# Editing a minibinder against a Yersinia DUF3850 protein

Our target was a DUF3850 domain-containing protein from Yersinia.

Target sequence: MRGVPAFHSLKIIPEHFDAVFIGYKKAELRLNDRNFSVGDCLILNEWELNAGYSGRSIVVEVTHVTPCDFAIPNYVMLSFEGIDSIDCYRDGSDEGIPF

Starting binder: SMSPREKELYESLLRLHKKYIEALRELIRKFEENAGKFGKDQKQADELYQEAKELLKAIESVNTNSMEDLAEILERYGAFAKKLRAFIAKLRAQ

Backbone model:
Amino acid sequence: MRGVPAFHSLKIIPEHFDAVFIGYKKAELRLNDRNFSVGDCLILNEWELNAGYSGRSIVVEVTHVTPCDFAIPNYVMLSFEGIDSIDCYRDGSDEGIPF
Amino acid sequence: SMSPREKELYESLLRLHKKYIEALRELIRKFEENAGKFGKDQKQADELYQEAKELLKAIESVNTNSMEDLAEILERYGAFAKKLRAFIAKLRAQ
């Protein structure tokens, strides 16, 4: 059943944002307060306690949802892949468009 | 009326809308500055250039009062970004 695409806005700390951006971090552990589903999009907004939002964001698509109740009630591991970066990420470097 | 969570999502979608317009404009400028410089890859570059221009026009005209319309345009941007990343990877492998 398909309806309106589901997008969820989430905060992510700078170190984790950078890891997602370069392709090393492919999952997030989150309270399942929104019934996350495969195919949902997460808008990951870089944010930290004192400075607030930096203005940087990455959009990822949820590829798998693993219930984690056995370890921590009502949490899920959200596996995902990035979908909206125009810049090609590489082996730990943030390289822009090569032309 | 929107819940606080819905308002945060809407504001995020509006921020992405602006970000994607700016990114596409910069990409289009880069294609134009490098016109004719892609050698054997020139056909694919031309196709991506035209697709970027069509997408920019669509994003600029979207109804920004509609979260559904904003989300749909941003999904189209993601599909384009995937194609562009594959092209960039091809260029870097040479």
């Amino acid at each position: 059943m398909r309806g309106v695409p589901a997008f969820h806005s989430l905060k992510i700390i700078p170190e984790h944002f950078d890891a997602v951006f370069i392709g090393y971090k492919k999952a997030e552990l989150r309270l399942n307060d929104r019934n996350f589903s495969v195919g949902d999009c997460l808008i990951l907004n870089e944010w930290e306690l004192n400075a607030g939002y930096s203005g940087r964001s990455i959009v990822v698509e949820v590829t798998h949802v693993t219930p984690c109740d056995f370890a921590i009630p009502n949490y899920v591991m959200l596996s995902f892949e990035g979908i909206d970066s125009i810049d090609c990420y590489r082996d730990g470097s943030d390289e822009g468009i090569p032309f | 009326s929107m819940s606080p969570r819905e308002k945060e999502l809407y504001e995020s979608l509006l921020r992405l809308h602006k970000k994607y317009i700016e990114a596409l404009r910069e990409l289009i400028r880069k294609f134009e500055e490098n016109a004719g410089k892609f050698g054997k890859d020139q056909k694919q570059a031309d196709e991506l250039y035209q697709e970027a221009k069509e997408l920019l026009k669509a994003i600029e005209s979207v109804n920004t009062n509609s979260m559904e319309d904003l989300a749909e345009i941003l999904e189209r941007y993601g599909a384009f970004a995937k194609k562009l990343r594959a092209f960039i990877a091809k260029l870097r492998a040479q």

Every structure and binding outcome here was predicted by computation, and none was measured.

## Round 1: threonine in place of Ser12, serine in place of Leu16

We begin in the binder's first helix. Ser12 hydrogen-bonded to target Ser9 and touched target Ile43, while Leu16 lay against target Ile43 and Val59. The predicted consequence was greatly weakened binding compared with the reference, our best design so far, here the starting binder.

No reliable bound arrangement emerged. Losing leucine's hydrophobic cover may have hurt, but we could not separate the edits.

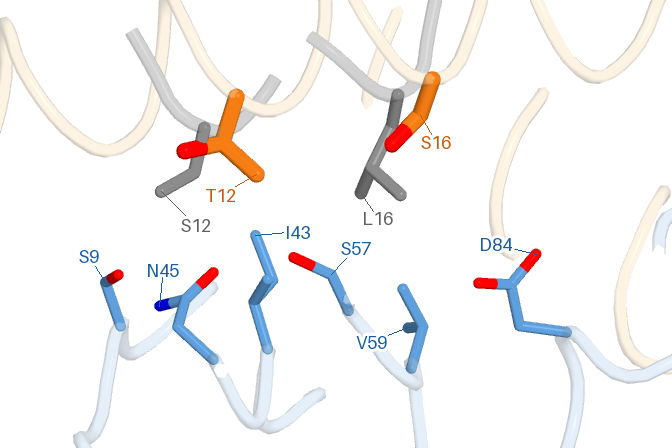
Threonine and serine in place of binder Ser12 and Leu16, with old side chains gray, new ones orange, and target residues including Ser9, Ile43 and Val59 blue. Dashes in these pictures mark polar contacts in a single prediction; the description keeps to bonds found in a majority of the models.

## Round 2: histidine in place of Tyr20, arginine in place of Glu75

Binder Tyr20 leaned on target Asp84 and hydrogen-bonded to it; Glu75, in the binder's third helix, touched target Phe7. The edits likely made the binder neither tighter nor looser, so the reference stood.

Histidine kept the hydrogen bond, and arginine kept the Phe7 contact while bonding to target Gly39's backbone. Each apparently covered its predecessor's job.

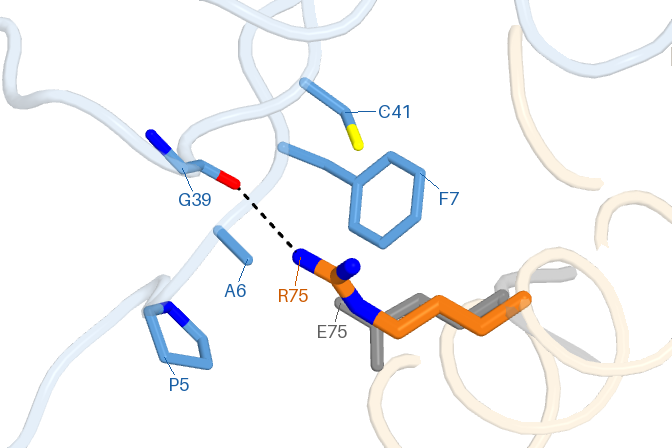
Arginine in place of binder Glu75, near target Phe7 and Gly39.

## Round 3: leucine in place of Glu8, lysine in place of Leu9

In the binder's first helix, Glu8 only grazed target Ser9, while Leu9 rested on target Phe7 and Ser9. These substitutions sharply reduced predicted affinity.

The binder could not be placed with confidence. Burying a charge can be costly, but this pair did not establish that lysine was responsible.

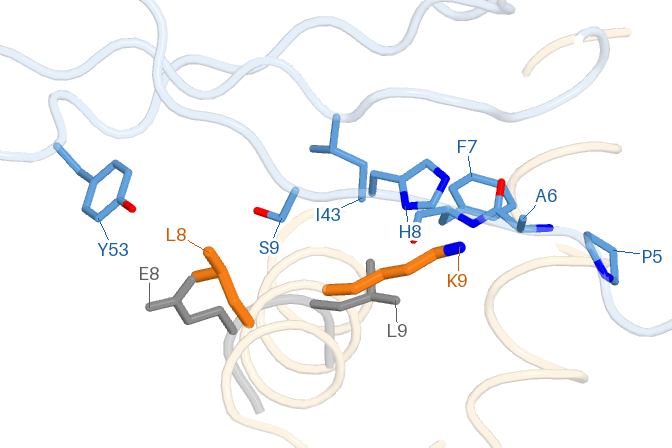
Leucine and lysine in place of binder Glu8 and Leu9, overlaid on the reference pose near target Phe7 and Ser9.

## Round 4: aspartate in place of Tyr20

Back to binder Tyr20, the hydrogen-bond partner of target Asp84. The computed verdict on aspartate was detrimental.

It made no lasting target contact, and binder Lys19 lost its bond to target Ser57's backbone. Unlike tyrosine or histidine, aspartate is short and negative, probably a poor match for another acid.

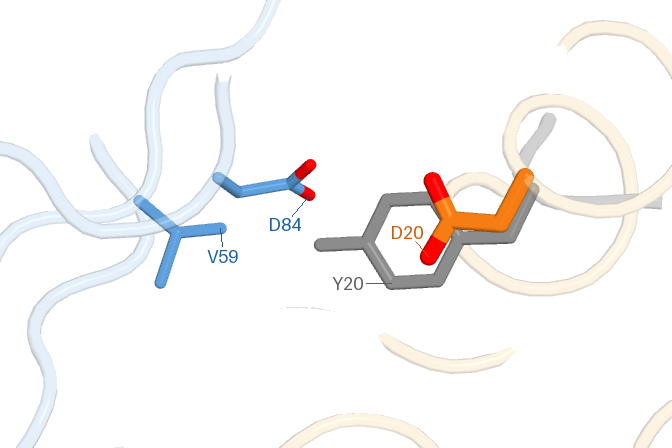
Aspartate in place of binder Tyr20, with target Val59 and Asp84.

## Round 5: lysine in place of Arg5

Early in the first helix, binder Arg5 formed a salt bridge with target Asp33, bonded to its backbone, and lay against target Arg34 despite their like charges. With lysine there, the modelled grip loosened.

The salt bridge and the nearby positive charge remained, but the backbone bond and packing disappeared. Lysine may have paid for the repulsion without the compensating contact of arginine's flat tip.

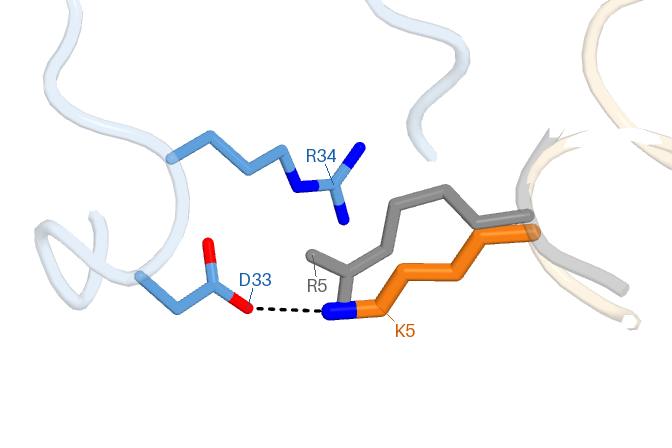
Lysine in place of binder Arg5, with target Asp33 and Arg34.

## Round 6: valine in place of Leu13, arginine in place of Lys30

Along the binder's first helix, Leu13 touched target Ile43. Binder Lys30 met the target's tail at Ile97 and Phe99, bonding to the latter's backbone. This pair was predicted to leave binding about unchanged and was set aside.

Valine scarcely reached Ile43, while arginine added a bond to Ile97's backbone. A loss and a gain may have cancelled, or neither mattered much.

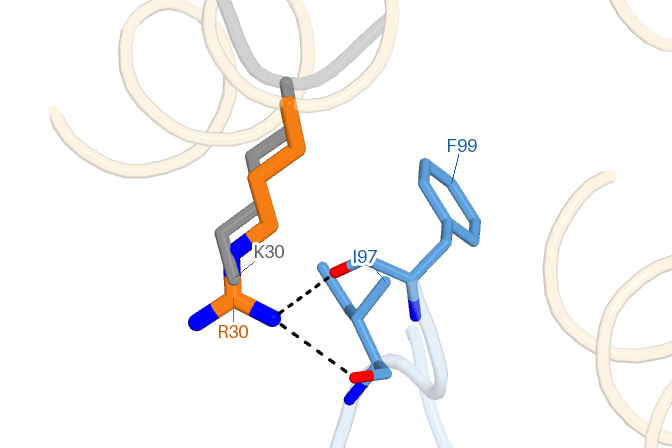
Arginine in place of binder Lys30, with target Ile97 and Phe99.

## Round 7: leucine in place of Glu8

Now take this edit alone, recalling that binder Glu8 merely brushed target Ser9. The predicted consequence was much weaker binding.

No dependable complex emerged, so this edit sufficed to reproduce round 3's result, leaving lysine's effect there unknown. Glutamate's faint contact did not explain so large a loss.

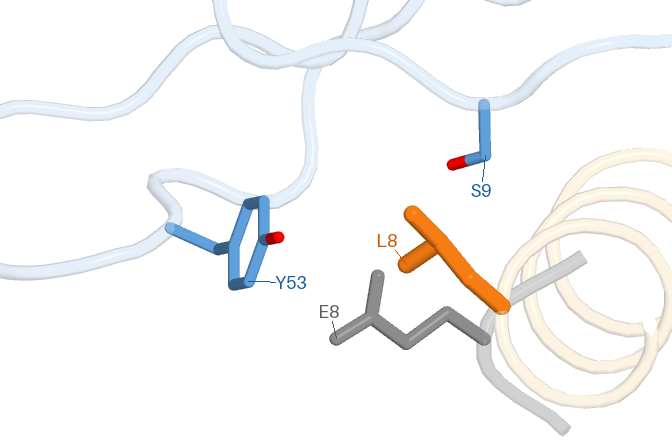
Leucine in place of binder Glu8, overlaid on the reference pose near target Ser9 and Tyr53.

## Round 8: lysine in place of Ala71, isoleucine in place of Leu84

In the binder's third helix, Ala71 touched target Phe7 and Leu84 touched target Ile86. The edits were expected to make a tighter binder, and both entered the reference.

Each kept its partner, and binder Leu74 gained contact with target Val59, although binder Arg5 lost its backbone bond to target Asp33. The helix perhaps settled more snugly, but neither edit could take sole credit.

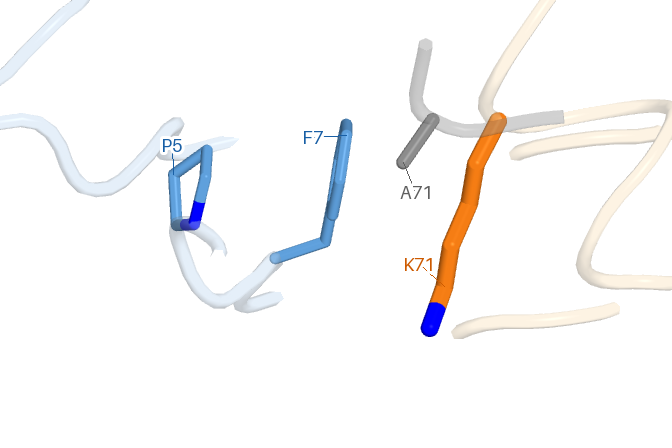
Lysine in place of binder Ala71, with target Pro5 and Phe7.

## Round 9: asparagine in place of Arg15

From the first helix, binder Arg15 hydrogen-bonded to Asn45 on a target strand. The substitution enhanced predicted affinity and was carried forward.

Asparagine bonded instead to the backbone of Gly55 in a target loop, and binder Arg5 recovered its backbone bond. A shorter polar side chain plausibly cost less flexibility to hold in position.

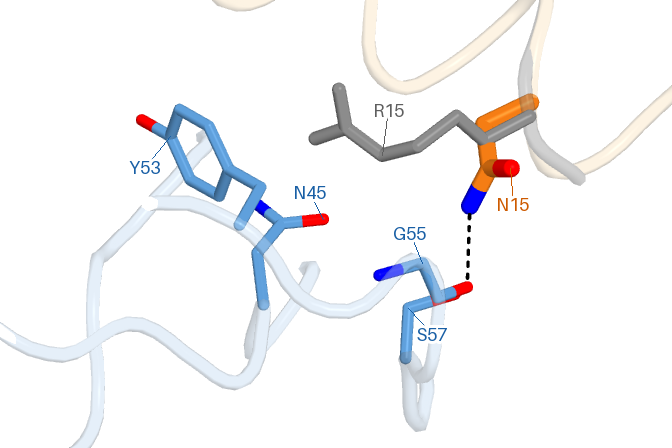
Asparagine in place of binder Arg15, with target Asn45 and Gly55.

## Round 10: tyrosine in place of Arg5, valine in place of Ser12

Binder Arg5 engaged target Asp33 and Arg34; binder Ser12, against target Ile43, now bonded to target Ser9 and Asn45. The computed verdict was strongly detrimental.

We had no trustworthy complex to inspect. Tyrosine cannot supply the salt bridge, and valine lacks serine's hydroxyl. As in round 1, a branched residue may have crowded position 12, though neither round isolated it.

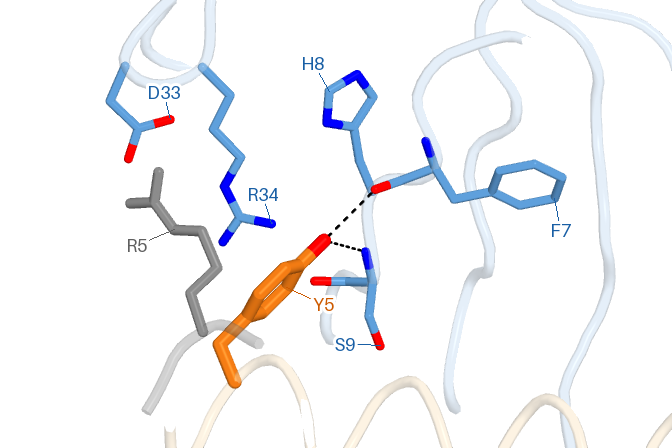
Tyrosine in place of binder Arg5, with target Asp33 and Arg34.

## Round 11: valine in place of Leu74, leucine in place of Glu75

These neighbors in the binder's third helix both touched target Phe7, and Leu74 also reached target Val59. The edits tightened the modelled grip, giving us a new reference.

Valine kept those partners, while leucine covered target Pro5 as well as Phe7. Binder Leu13 also reached Phe7. Together, the edits probably built a better hydrophobic surround for that ring.

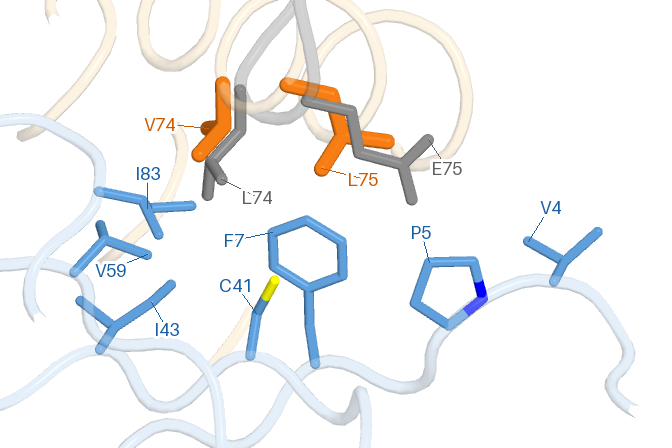
Valine and leucine in place of binder Leu74 and Glu75, with target Pro5, Phe7 and Val59.

## Round 12: tryptophan in place of Leu13

Binder Leu13 now sat against target Phe7 and Ile43. Tryptophan was predicted to weaken binding.

It touched the same residues, so the contacts alone gave no explanation. Its rigid bulk may have fitted poorly where leucine, and earlier valine, had been accommodated.

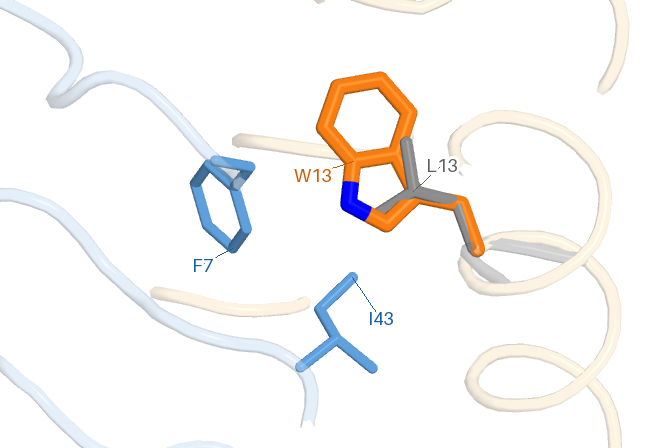
Tryptophan in place of binder Leu13, with target Phe7 and Ile43.

## Round 13: tyrosine in place of Lys30

At the target's tail, binder Lys30 touched target Ile97 and Phe99 and bonded to the latter's backbone. The predicted consequence was preserved binding, and the reference stayed.

Tyrosine lay on target Ile97 and Pro98, while binder Phe31, Phe38 and Leu91 all lost target Phe99. The tail seemed able to rearrange at little cost.

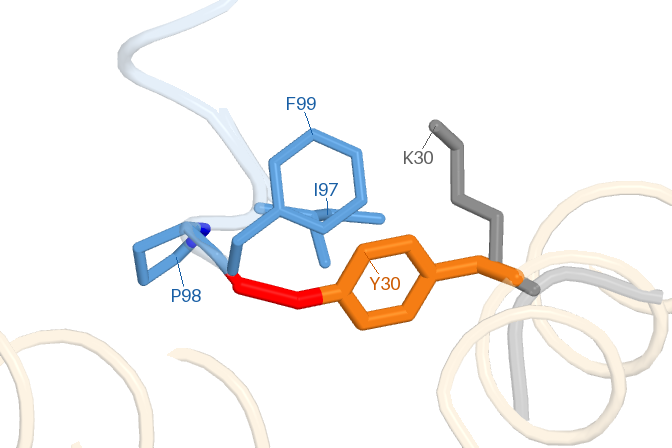
Tyrosine in place of binder Lys30, with target Ile97, Pro98 and Phe99.

## Round 14: histidine in place of Phe31

Next door, binder Phe31 rested against target Phe99. Histidine left the binder neither tighter nor looser in the prediction and was not kept.

It only skimmed target Pro98 and Phe99, while binder Asn34 and Phe38 picked up Pro98. Again, shifting contacts may have compensated.

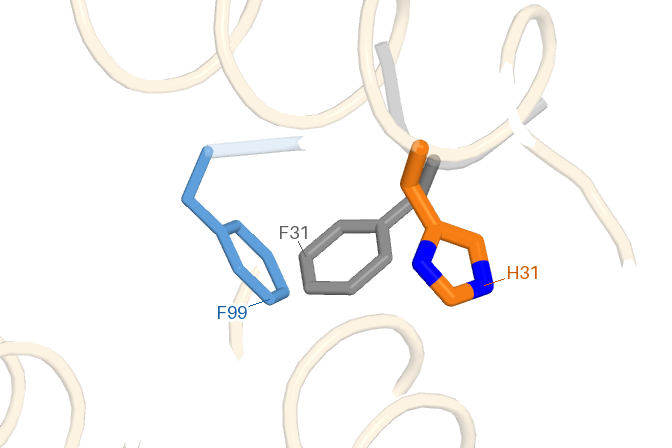
Histidine in place of binder Phe31, with target Phe99.

## Round 15: methionine in place of Lys30, tryptophan in place of Ile84

Binder Lys30 held target Ile97 and Phe99, and binder Ile84 touched target Ile86. The substitutions were roughly neutral for predicted affinity, leaving the reference unchanged.

Methionine retained only the packing against Phe99; tryptophan spanned target Ile86 and Cys88. Some neighboring contacts dropped away, but this loop apparently had room for a large ring.

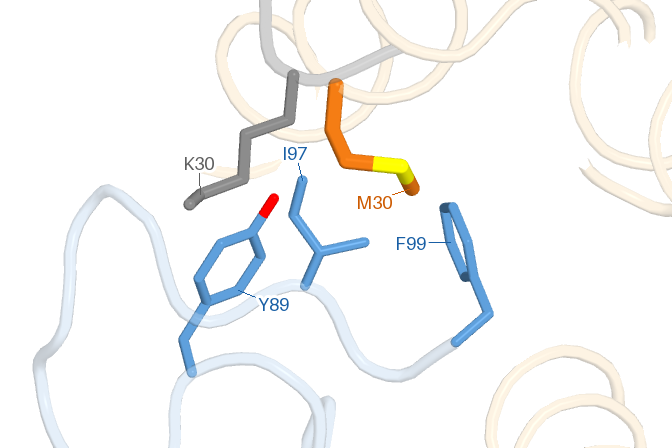
Methionine in place of binder Lys30, with target Ile97 and Phe99.

## Round 16: histidine in place of Ala81

In the third helix, binder Ala81 nestled against target Asp84 and Ile86. The computed verdict was detrimental.

Histidine bonded to target Tyr89 and target Ser85's backbone, but left Ile86. Binder Ile84 also lost Ile86, and binder Arg85 lost its own bond to Ser85. Notice that new hydrogen bonds apparently could not repay the disruption of a close fit.

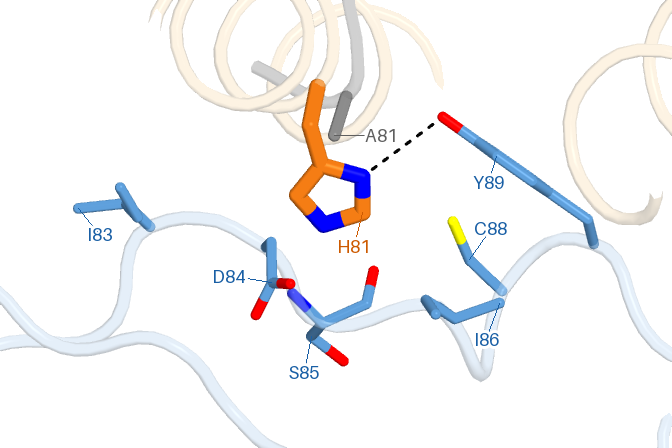
Histidine in place of binder Ala81, with target Asp84, Ser85, Ile86 and Tyr89.

## Round 17: glutamate in place of Arg5, serine in place of Ile84

Binder Arg5 paired with target Asp33 beside target Arg34, while binder Ile84 met target Ile86. With both altered, the modelled grip stayed about as it was, and we kept the reference.

Glutamate packed against Arg34 and made its salt bridge there, suggesting that this loop offered a partner for either charge. Serine still touched Ile86 and bonded to its backbone. Either edit might have masked a cost of the other.

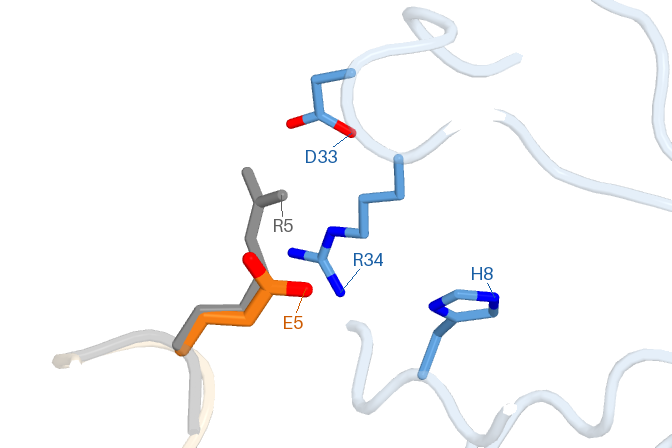
Glutamate in place of binder Arg5, with target Asp33 and Arg34.

## Round 18: glutamate in place of Asp69, glutamine in place of Lys71

In the binder's third helix, Asp69 had no consistent target partner, and Lys71 touched target Phe7. The pair was predicted to leave binding essentially unchanged and was not adopted.

Glutamate stayed out of contact, and glutamine still met Phe7. Position 71 therefore seemed not to need a positive charge.

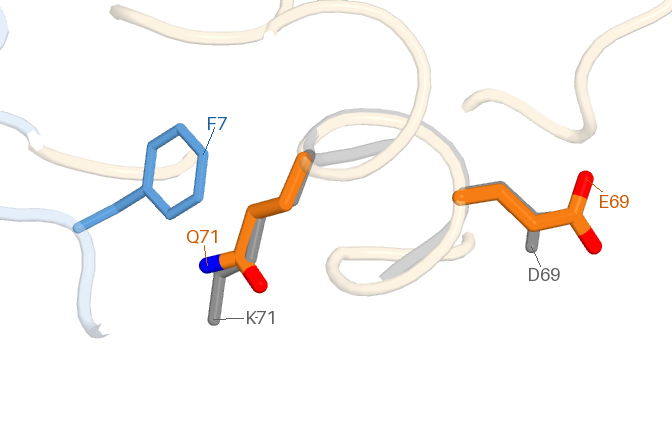
Glutamate and glutamine in place of binder Asp69 and Lys71, with target Phe7.

## Round 19: arginine in place of Ala79, lysine in place of Arg85

On the same helix, binder Ala79 made no sustained target contact. Binder Arg85 ran along target Ser85 through Cys88, bonding to Ser85's backbone. The predicted consequence was preserved binding, so the reference held.

The new arginine found no regular partner, lysine touched only Cys88, and binder Arg92 lost its salt bridge to target Asp87 while gaining packing on Cys88. The lost contacts perhaps contributed little.

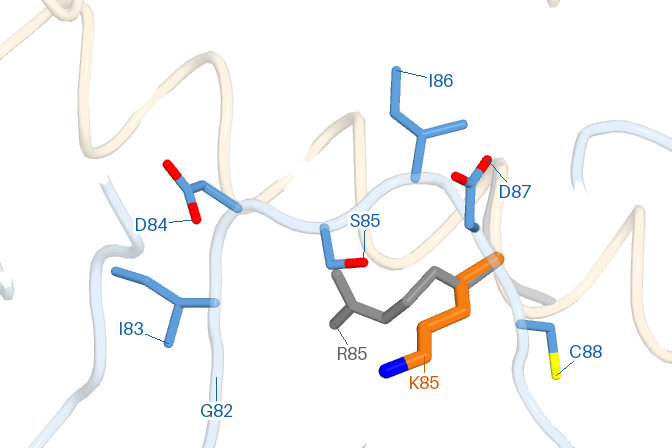
Lysine in place of binder Arg85, with target Ser85, Ile86, Asp87 and Cys88.

## What this target wants from a binder

The best design was the reference from round 11, predicted to bind far better than the start, with a confidently modelled interface. It carried asparagine in place of Arg15, lysine in place of Ala71, valine in place of Leu74, leucine in place of Glu75 and isoleucine in place of Leu84.

Final binder: SMSPREKELYESLLNLHKKYIEALRELIRKFEENAGKFGKDQKQADELYQEAKELLKAIESVNTNSMEDLKEIVLRYGAFAKKIRAFIAKLRAQ

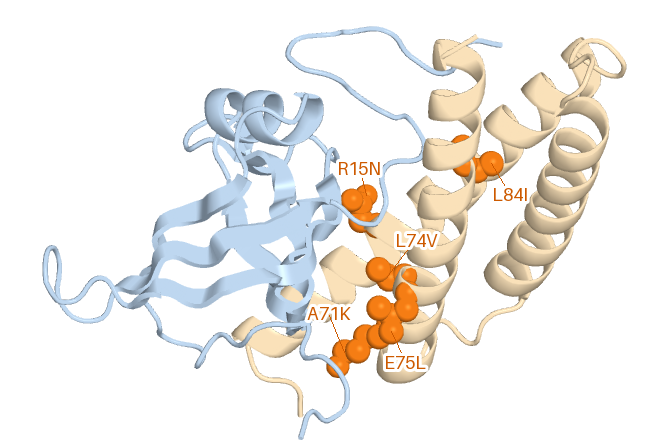
The final complex, with the target pale blue, the binder pale orange, and side chains differing from the start as orange spheres.

So what should you take away? The predictions favored hydrophobic cover over target Phe7, Ile43 and Val59, supplied by binder Leu9, Leu13, Leu16, Val74 and Leu75. Around that patch, they favored polar binder residues: glutamate at 8, probably serine at 12, asparagine at 15, and a ring at 20 able to hydrogen-bond to target Asp84. Binder position 5 suited arginine, or possibly glutamate, each combining a salt bridge with packing on target Arg34. Against target Asp84 and Ile86, small alanine was preferred at binder position 81.

Binder positions 30, 31, 71, 84 and 85 were more forgiving, though mostly tested in pairs. The clearest edits to avoid, each predicted to hurt on its own, were leucine at 8 above all, then lysine at 5, tryptophan at 13, aspartate at 20 and histidine at 81.